Researcher: The target is a minor capsid protein from Bacteria, and the stretch shown may be only one of its domains. The binder is a 92-residue minibinder built mostly of helices.

Target sequence: MYRYLDKLLEAEKKKIRSAFNRVSVMGFDELNVINTRKTTASMYDKFLEENEALYLKAAKDAYRKAVKAAKAEGYEGEEEEINGAFVVGLLAGYNLVTGYLYGKEADRKRLRLNEQIYTAREYGNRNMFQDSLRRAANLWWTQTTQYGISAVDEATVKGFTDMGVERVQWIAADDEKTCPTCGARDNKIYKIQDLPPKPHYGCRCYIVPVKTKE

Starting binder: MQKPFYEMRKAGEKAFKKAKKDPKKGLIEFLEKFIEIAEEEGKEENAKKVKNKLEKLSKRQLRKFKRITKKLVKNDTDENVAKILKFFRKFF

Here is the predicted structure of the unmutated complex.
């Protein structure tokens, strides 16, 4: 279910790390207020575009897999290709769950990084500078991962719904990263609109369609 | 899956179909659905922000949305998808 997402995430992680490493190597002494703002603005704008493309690619792949799985269980329905409207709706839903606007969250992260860089320079503290960049990279990576999983999950639900699936079975991976709450849900059957929320960051439990009724 | 994700994903699909023929009505319906769900979920501050943006929706913003929507309908490229997402970042 998440194999293609994991490939996309691995490639994006390298881009994120490379971008923050470039700032780190650019030099503690070369970043003034003006070029810090320009550098981080450009970097975070690129991350947003890369993330949005990643979510769309992951969702399209998950949708195709969900439709195929539903057809294998005897379902038929009208397929409706995923496009940007799906991602707009996903990000609006995330705003409602978290209380923060997607684009504004990126701005807040960028502005916080700017202040941390300014503080490190004022105090001549190179360790603080490096730590600030490392934490910022990890924060963005965490957000990218969680939104990527959400895109796969919602695209899967869309694929099953389009094919007429009404009930799904929760499958908990036997991976040691599976939480006790997800383990208790293993093999349980839910109406698709009544699926409980995933209990933690990075949960890769998935759903399969319950066989077609006679 | 959390109800706000499910409901807003469906709202986005419905609004896009409407926007193909009536971009203004599609945009308004999406934002109104967001407000409705936000109020139902007790996210009053989110609802207020979007209400304010909807009340201040300018002719310039609507023309931009119409243009972006036409491009997306004509050619579903990664670039055109990015444009509509960038537009909505200003509302949320």
């Amino acid at each position: 279910m998440y194999r293609y997402l994991d490939k996309l995430l691995e490639a994006e992680k390298k881009k994120i790390r490379s971008a923050f490493n470039r700032v780190s190597v650019m030099g503690f002494d070369e970043l003034n207020v003006i070029n810090t703002r320009k550098t981080t603005a450009s970097m975070y704008d690129k991350f947003l575009e890369e993330n949005e493309a990643l979510y769309l690619k992951a969702a399209k792949d998950a949708y195709r897999k969900a439709v195929k799985a539903a057809k294998a269980e005897g379902y038929e329905g009208e397929e409706e290709e995923i496009n940007g409207a799906f991602v707009v709706g996903l990000l609006a839903g995330y705003n409602l769950v978290t209380g923060y606007l997607y684009g504004k969250e990126a701005d807040r992260k960028r502005l916080r990084l700017n202040e941390q860089i300014y503080t490190a320079r004022e105090y001549g503290n190179r360790n603080m500078f490096q730590d600030s960049l490392r934490r910022a990279a990890n924060l963005w990576w965490t957000q990218t991962t969680q939104y990527g999983i959400s895109a796969v999950d919602e695209a899967t639900v869309k694929g099953f719904t389009d094919m007429g699936v009404e009930r799904v079975q929760w499958i908990a991976a036997d991976d040691e990263k599976t939480c006790p709450t997800c383990g208790a849900r293993d093999n349980k059957i839910y109406k698709i609109q009544d699926l409980p929320p995933k209990p933690h960051y990075g949960c890769r439990c998935y759903i399969v369609p319950v066989k077609t009724k006679e | 899956m959390q109800k706000p994700f499910y409901e807003m994903r469906k709202a986005g699909e419905k609004a896009f179909k409407k926007a193909k023929k009536d971009p203004k009505k599609g945009l308004i319906e999406f934002l109104e659905k967001f407000i409705e769900i936000a109020e139902e979920e007790g996210k009053e501050e989110n609802a207020k922000k979007v209400k304010n943006k909807l009340e201040k929706l300018s002719k310039r913003q609507l023309r931009k949305f119409k243009r972006i929507t036409k491009k997306l309908v004509k050619n579903d490229t990664d670039e055109n998808v990015a444009k509509i997402l960038k537009f909505f970042r200003k509302f949320f």

How does this starting design sit?

Modeller: Helix 1 of the binder lies against two parts of the target. M8 and F5 meet the small and greasy residues G89, A92, G93, Y94, L96 and V97, while R9 forms a salt bridge with target E154 and E13 forms one with target K158. Binder helix 2 adds F30 against target V88 and G89, and F34 against target A92, N95 and L96. Near the C-terminus, V81, L85 and F88 cover target L56, V87 and V88, and R89 pairs with target E52. Everything here, structures and changes in binding alike, is computed; none of it has been measured.

Researcher: The first trial is R9->E/D78->N. What do those residues do beforehand?

Modeller: R9 packs on target F86, E154 and K158 and holds the salt bridge with E154. D78, in helix 5, only grazes target K57. The pair is predicted to weaken binding sharply, so the starting design remains the current lead. The model finds no placement it can trust for either new residue. A likely factor is charge: a glutamate at 9 would face target E154 with the same sign. The trial can't separate the two substitutions.

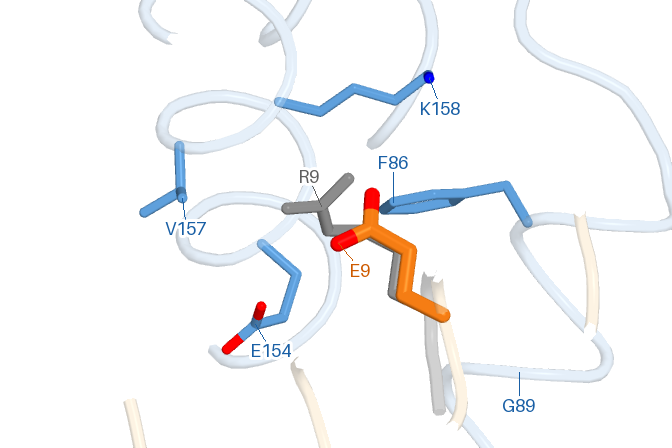
R9->E in close-up, with the old side chain gray, the new one orange and target residues F86, G89, E154, V157 and K158 blue. In every panel, a dashed line is a polar contact in that particular model; the text follows the consensus of the predictions, so the two can differ.

Researcher: Next is Y6->N/F30->W. Y6 is in helix 1 and F30 in helix 2.

Modeller: Y6 rests on target V157, and F30 on target V88 and G89. With both replaced, the modelled interface deteriorates badly, and the current lead stays put. Neither new side chain gets a reliable position, so there are no new contacts to interpret. Tryptophan's extra bulk may be hard to accommodate beside V88 and G89, but the loss could equally come from position 6.

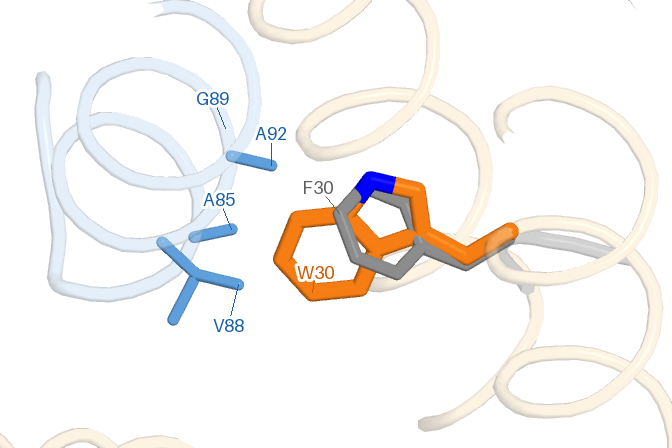
F30->W, with the variant laid onto the earlier design's pose, beside target A85, V88, G89 and A92.

Researcher: What about M8->R on its own?

Modeller: M8 sits in helix 1 against target G89, A92, G93 and L96, a patch with no charge of its own. This single substitution is predicted to weaken binding by a large margin, and the lead is unchanged. Again the model offers no dependable pose. The probable reason is that arginine brings a charge to a surface that offers it no partner.

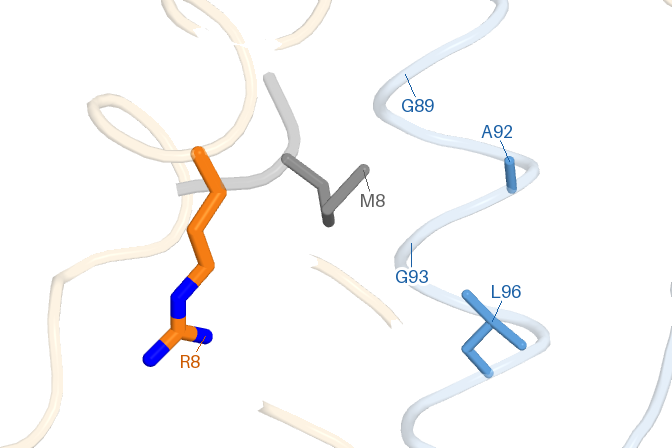
M8->R beside target G89, A92, G93 and L96.

Researcher: Position 6 comes up again in Y6->R/F16->H. Does arginine have something to pair with there?

Modeller: It does. The outgoing Y6 touches target V157, and F16 touches target N83 and A85. Yet predicted binding is essentially unchanged, and the current lead is kept. In the model, R6 forms a salt bridge with target E154, hydrogen-bonds to the backbone of target I192 and still packs on V157. H16 hydrogen-bonds to target N83 and stays on A85. Elsewhere, P4 loses its contact with target V97. The new polar contacts may simply offset what is given up.

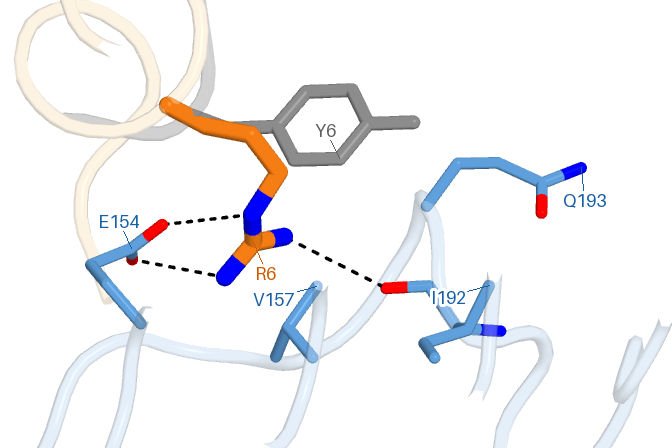
Y6->R beside target E154, V157, I192 and Q193.

Researcher: Now F88->Y, in helix 5. It adds one hydroxyl to the ring.

Modeller: F88 packs on target V88, which happens to share its number. The substitution is predicted to strengthen binding, a plain gain, and the design carrying it becomes the current lead. Y88 still packs on target V88 and makes no new contact of its own. F30 picks up target A92, while M1 loses its packing on target L195. These contacts don't explain the gain.

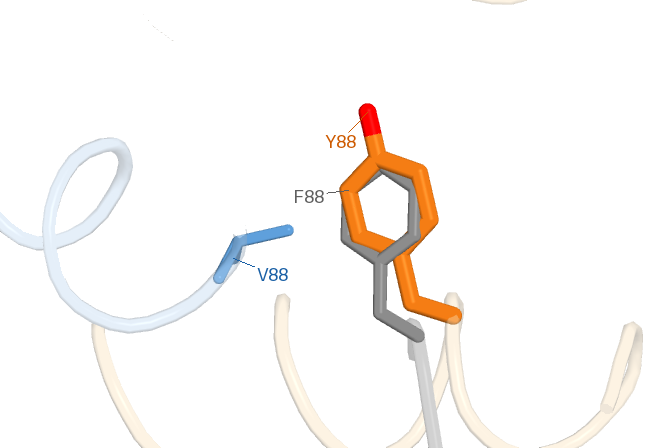
F88->Y beside target V88.

Researcher: F5->I removes an aromatic ring from helix 1. What is the ring touching?

Modeller: In the current lead, F5 packs on target G93, Y94 and V97. Replacing it improves the modelled interface greatly, so F5->I is carried forward alongside F88->Y. I5 keeps all three neighbours and also packs on target E154. M1 regains target L195, and N46 gains L96, though M8 gives up L96. The likely reason is size: a compact, branched side chain may suit this spot better than a flat ring.

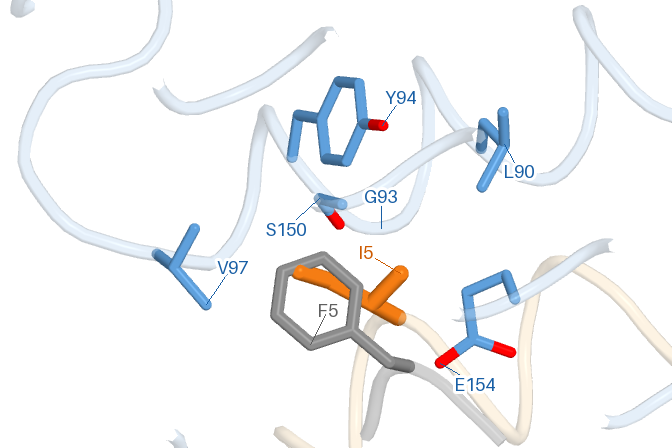
F5->I beside target L90, G93, Y94, V97, S150 and E154.

Researcher: Then K43->H/I84->R. K43 is in a loop and I84 in helix 5.

Modeller: K43 packs on target L96, and I84 only brushes target V88. Together the substitutions are predicted to weaken binding severely, and the current lead stands. Locally the model looks busy: H43 hydrogen-bonds to the backbone of target L96 and packs on it, and R84 packs on target V88. Placing arginine's charge against a greasy valine may be costly, but the pair leaves the blame unassigned.

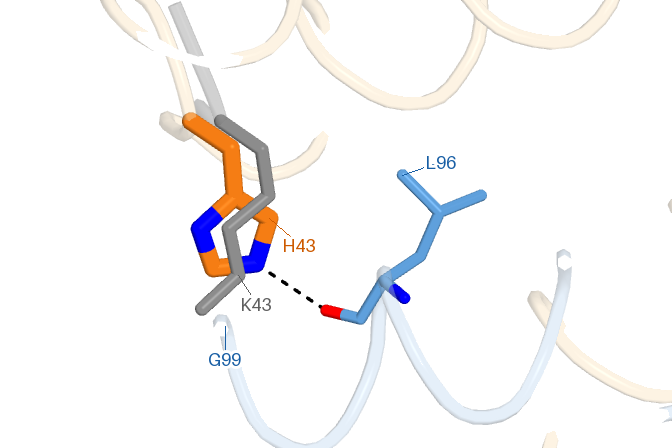
K43->H beside target L96 and G99.

Researcher: F34->I is another swap of phenylalanine for isoleucine, this time in helix 2. Does it behave like the one at position 5?

Modeller: F34 packs on target A92 and L96. Here the modelled interface plainly deteriorates, and F34 is retained. I34 loses A92 and hardly reaches L96. Contacts also slip nearby, with F30 leaving target A92 and N46 leaving L96. Losing the broad face of the ring is the likely reason.

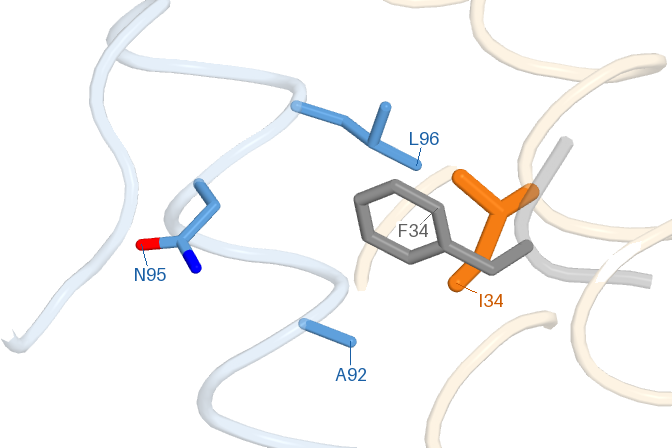
F34->I beside target A92, N95 and L96.

Researcher: Suppose the ring stays and gains a hydroxyl, with a lysine nearby: F34->Y/N46->K.

Modeller: Beforehand, F34 packs on target A92 and L96, and N46, in helix 3, packs on L96. The pair is predicted to strengthen binding, again a plain gain, and both substitutions join the current lead. Y34 keeps A92 and L96 and adds a hydrogen bond to target N95. K46 packs on N95 and hydrogen-bonds to its backbone, while K43 gains a hydrogen bond to target T98. The added polar contacts probably help, but the two substitutions can't be credited separately.

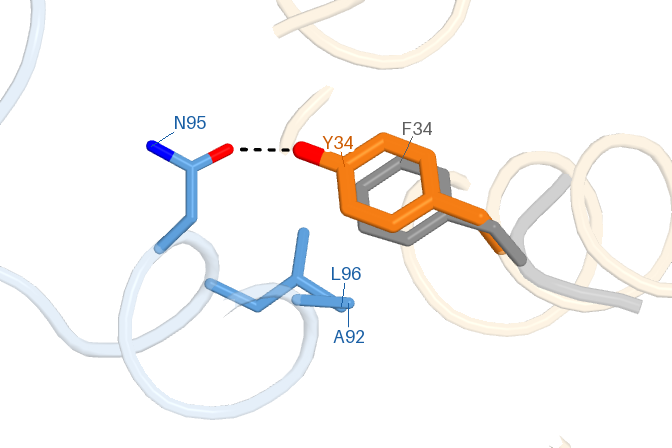
F34->Y beside target A92, N95 and L96.

Researcher: Back to position 84, with I84->Y.

Modeller: I84 now packs on target V88. The larger tyrosine leaves predicted binding about where it is, so I84 stays in the current lead. Y84 reaches target G84 and A85 as well as V88, and F92 gains a backbone-to-backbone hydrogen bond with target K104. The added contact brings no predicted benefit, and the model doesn't show why.

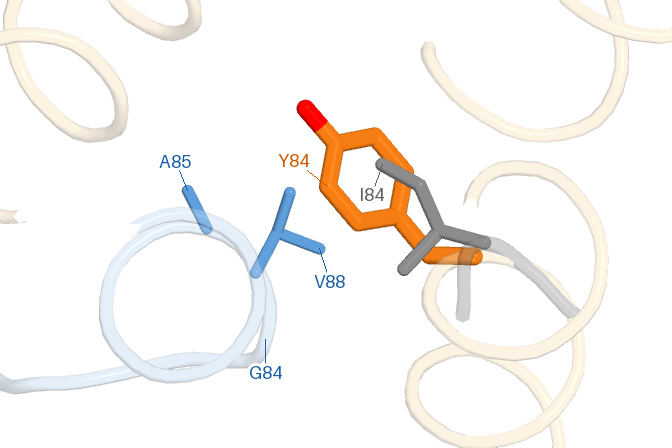
I84->Y beside target G84, A85 and V88.

Researcher: M1->V/I5->V trims two side chains. What do they hold?

Modeller: M1 makes backbone-to-backbone hydrogen bonds with target L195 and P196. I5 packs on target G93, Y94, V97 and E154. Trimming both is predicted to weaken binding, and the lead doesn't change. V1 touches target E154 but keeps only the P196 hydrogen bond, and V5 loses V97. Valine is shorter than isoleucine, which may account for the lost contact at position 5, though the effect of each substitution remains mixed.

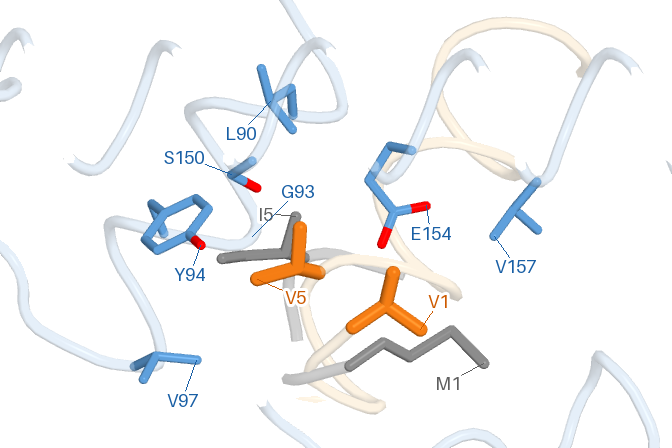
I5->V and M1->V beside target L90, G93, Y94, V97, S150, E154 and V157.

Researcher: E13->A takes a charge out of helix 1. Does that charge matter?

Modeller: E13 packs on target K158 and forms a salt bridge with it. Without it, the modelled interface deteriorates plainly, and E13 is kept. A13 is left with a faint touch on target A85. P4 and Q2 gain target V97 and Y6 gains V157, but K43 loses its hydrogen bond to T98. The missing salt bridge is the most direct explanation.

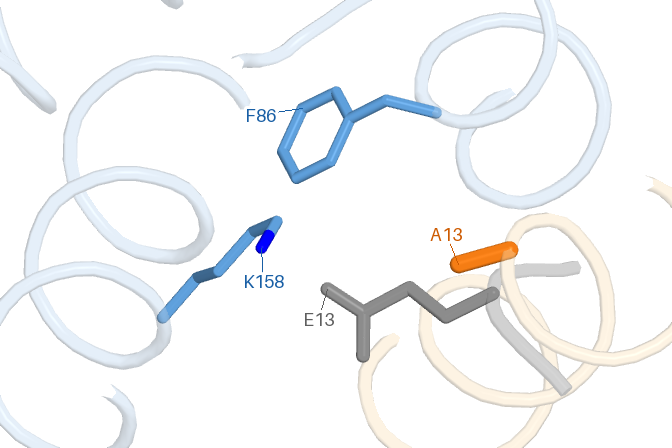
E13->A beside target F86 and K158.

Researcher: I5->F puts the original residue back at position 5, now in the context of the newer lead.

Modeller: I5 packs on target G93, Y94, V97 and E154. Restoring the ring is predicted to weaken binding heavily, so I5 remains. F5 actually keeps all of those neighbours and adds target S150, so its own contacts don't reveal the problem. Elsewhere, K43 loses its hydrogen bond to T98 and R9 loses target L90. Excess size at position 5 remains a reasonable inference, no more.

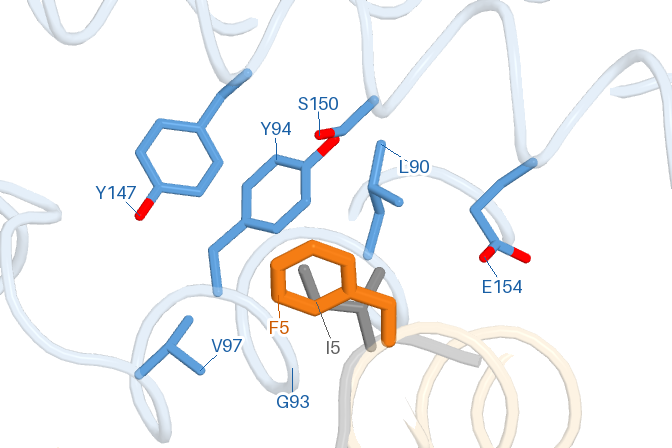
I5->F beside target L90, G93, Y94, V97, Y147, S150 and E154.

Researcher: Next, Y34->V/L72->N. L72 is in helix 4.

Modeller: Y34 packs on target A92 and L96 and hydrogen-bonds to N95. L72 only skims target G84 and A85. The modelled interface deteriorates drastically, and the current lead holds. V34 barely meets A92 and L96 and can't replace the hydrogen bond, while N72 finds no lasting target contact. Loss of the tyrosine's ring and hydroxyl is a likely contributor, but L72->N may share the cost.

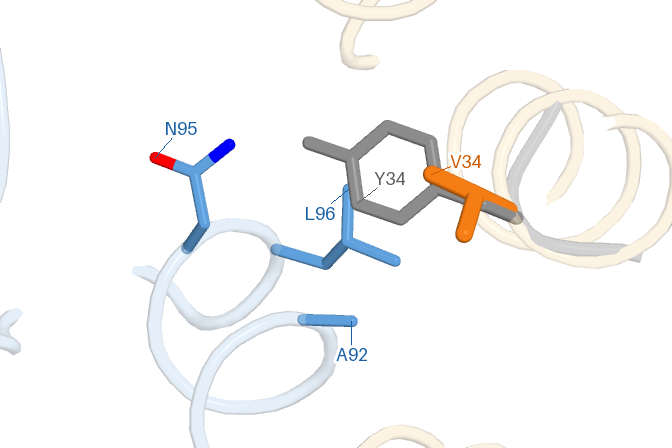
Y34->V beside target A92, N95 and L96.

Researcher: M1->W puts a very large side chain at the start of the chain.

Modeller: M1 contributes its backbone hydrogen bonds with target L195 and P196. Tryptophan makes no real difference to predicted binding, and M1 is retained. W1 preserves those bonds, hydrogen-bonds to the backbone of target D153, and packs on D153, V157, W170, L195, K198 and I207. E13, meanwhile, loses its packing on K158. That loss may offset part of the gain, but the contacts don't settle it.

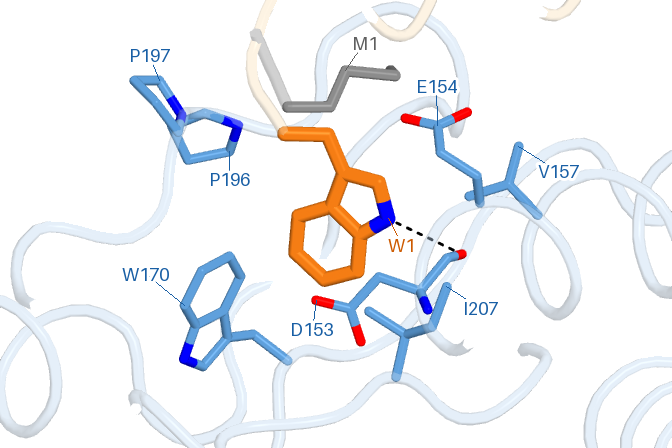
M1->W beside target D153, E154, V157, W170, P196, P197 and I207.

Researcher: M8->F/E45->M revisits position 8, this time with a greasy residue.

Modeller: M8 packs on target A92 and G93, while E45, in helix 3, has no steady target contact. The pair is predicted to weaken binding strongly, and neither substitution is adopted. F8 keeps A92 and G93 and gains L96; M45 still touches nothing on the target. Around them, K43 loses its T98 hydrogen bond and I84 comes away from target V88. The ring's bulk may disturb the fit, though E45->M can't be excluded.

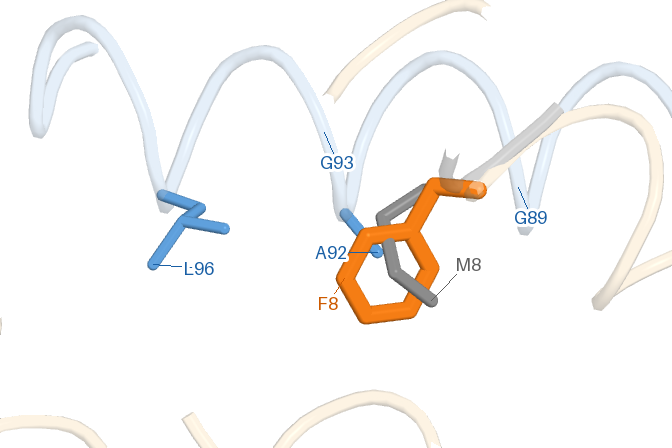
M8->F beside target G89, A92, G93 and L96.

Researcher: R9->I swaps charge for grease in helix 1.

Modeller: R9 packs on target F86, L90 and K158 and has its salt bridge with E154. The substitution is predicted to weaken binding plainly, and R9 stays. I9 packs on target F86, G89, L90 and E154, so it is well covered, but it has no charge to pair with E154. That lost salt bridge is the likely reason.

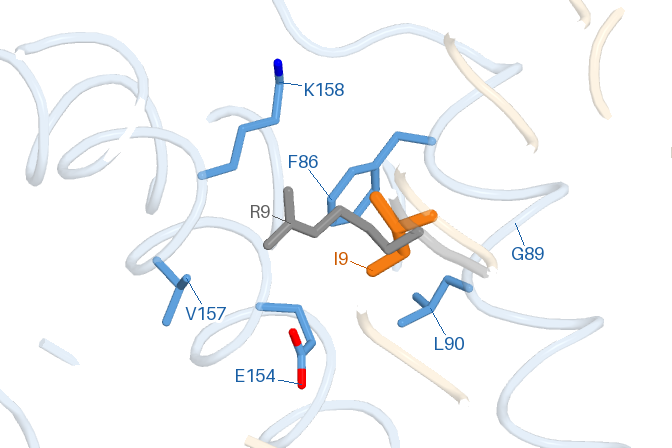
R9->I beside target F86, G89, L90, E154, V157 and K158.

Researcher: And K43->W, in the loop?

Modeller: K43 packs on target L96 and hydrogen-bonds to T98. With tryptophan there, the modelled interface is plainly worse, and K43 keeps its place. W43 packs on L96 and adds V97, but the hydrogen bond to T98 is gone, which may be what costs it. I84 also loses target V88.

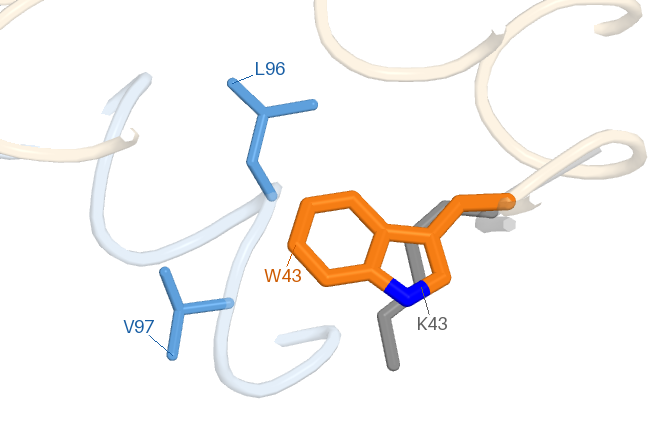
K43->W, with the old binder laid onto the new pose, beside target L96 and V97.

Researcher: Which design stands at the end?

Modeller: The lead from F34->Y/N46->K is the overall best. It carries F5->I, F34->Y, N46->K and F88->Y, and its predicted binding is far stronger than the starting design's.

Final binder: MQKPIYEMRKAGEKAFKKAKKDPKKGLIEFLEKYIEIAEEEGKEEKAKKVKNKLEKLSKRQLRKFKRITKKLVKNDTDENVAKILKFYRKFF

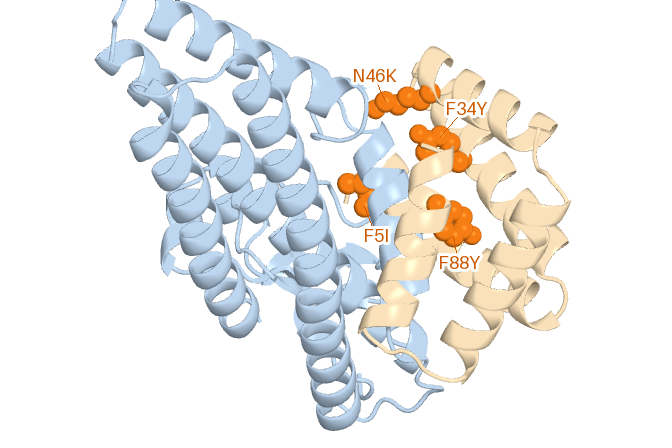
The whole final complex, with the target pale blue, the binder pale orange and the side chains that differ from the start shown as orange spheres.

Researcher: So what does this target want from a binder?

Modeller: The predictions favor a close, greasy fit framed by matched charges. Against target G93, Y94 and V97, position 5 favors isoleucine: phenylalanine does worse in both directions, and valine does worse in a trial shared with M1->V. Position 8 favors methionine against A92 and G93. Arginine fails there alone; phenylalanine fails alongside E45->M.

Position 34 favors an aromatic ring over A92 and L96, preferably tyrosine, which can also reach N95. Isoleucine loses on its own, and valine loses in a pair. K46 also reaches N95, but its gain is shared with Y34. Y88 helps by itself, for reasons the contacts don't show.

For charge, keep a positive residue at 9 for target E154 and a negative one at 13 for target K158. Lysine at 43 is favored over tryptophan, while histidine is tested only alongside I84->R. Positions 1 and 84 tolerate larger aromatics without predicted gain, and the Y6->R/F16->H pair is neutral.

What to avoid is a charge against the greasy patch, a lost salt bridge, or bulk added merely to touch more of the target. Several substitutions here gain contacts and still leave predicted binding no better, or worse.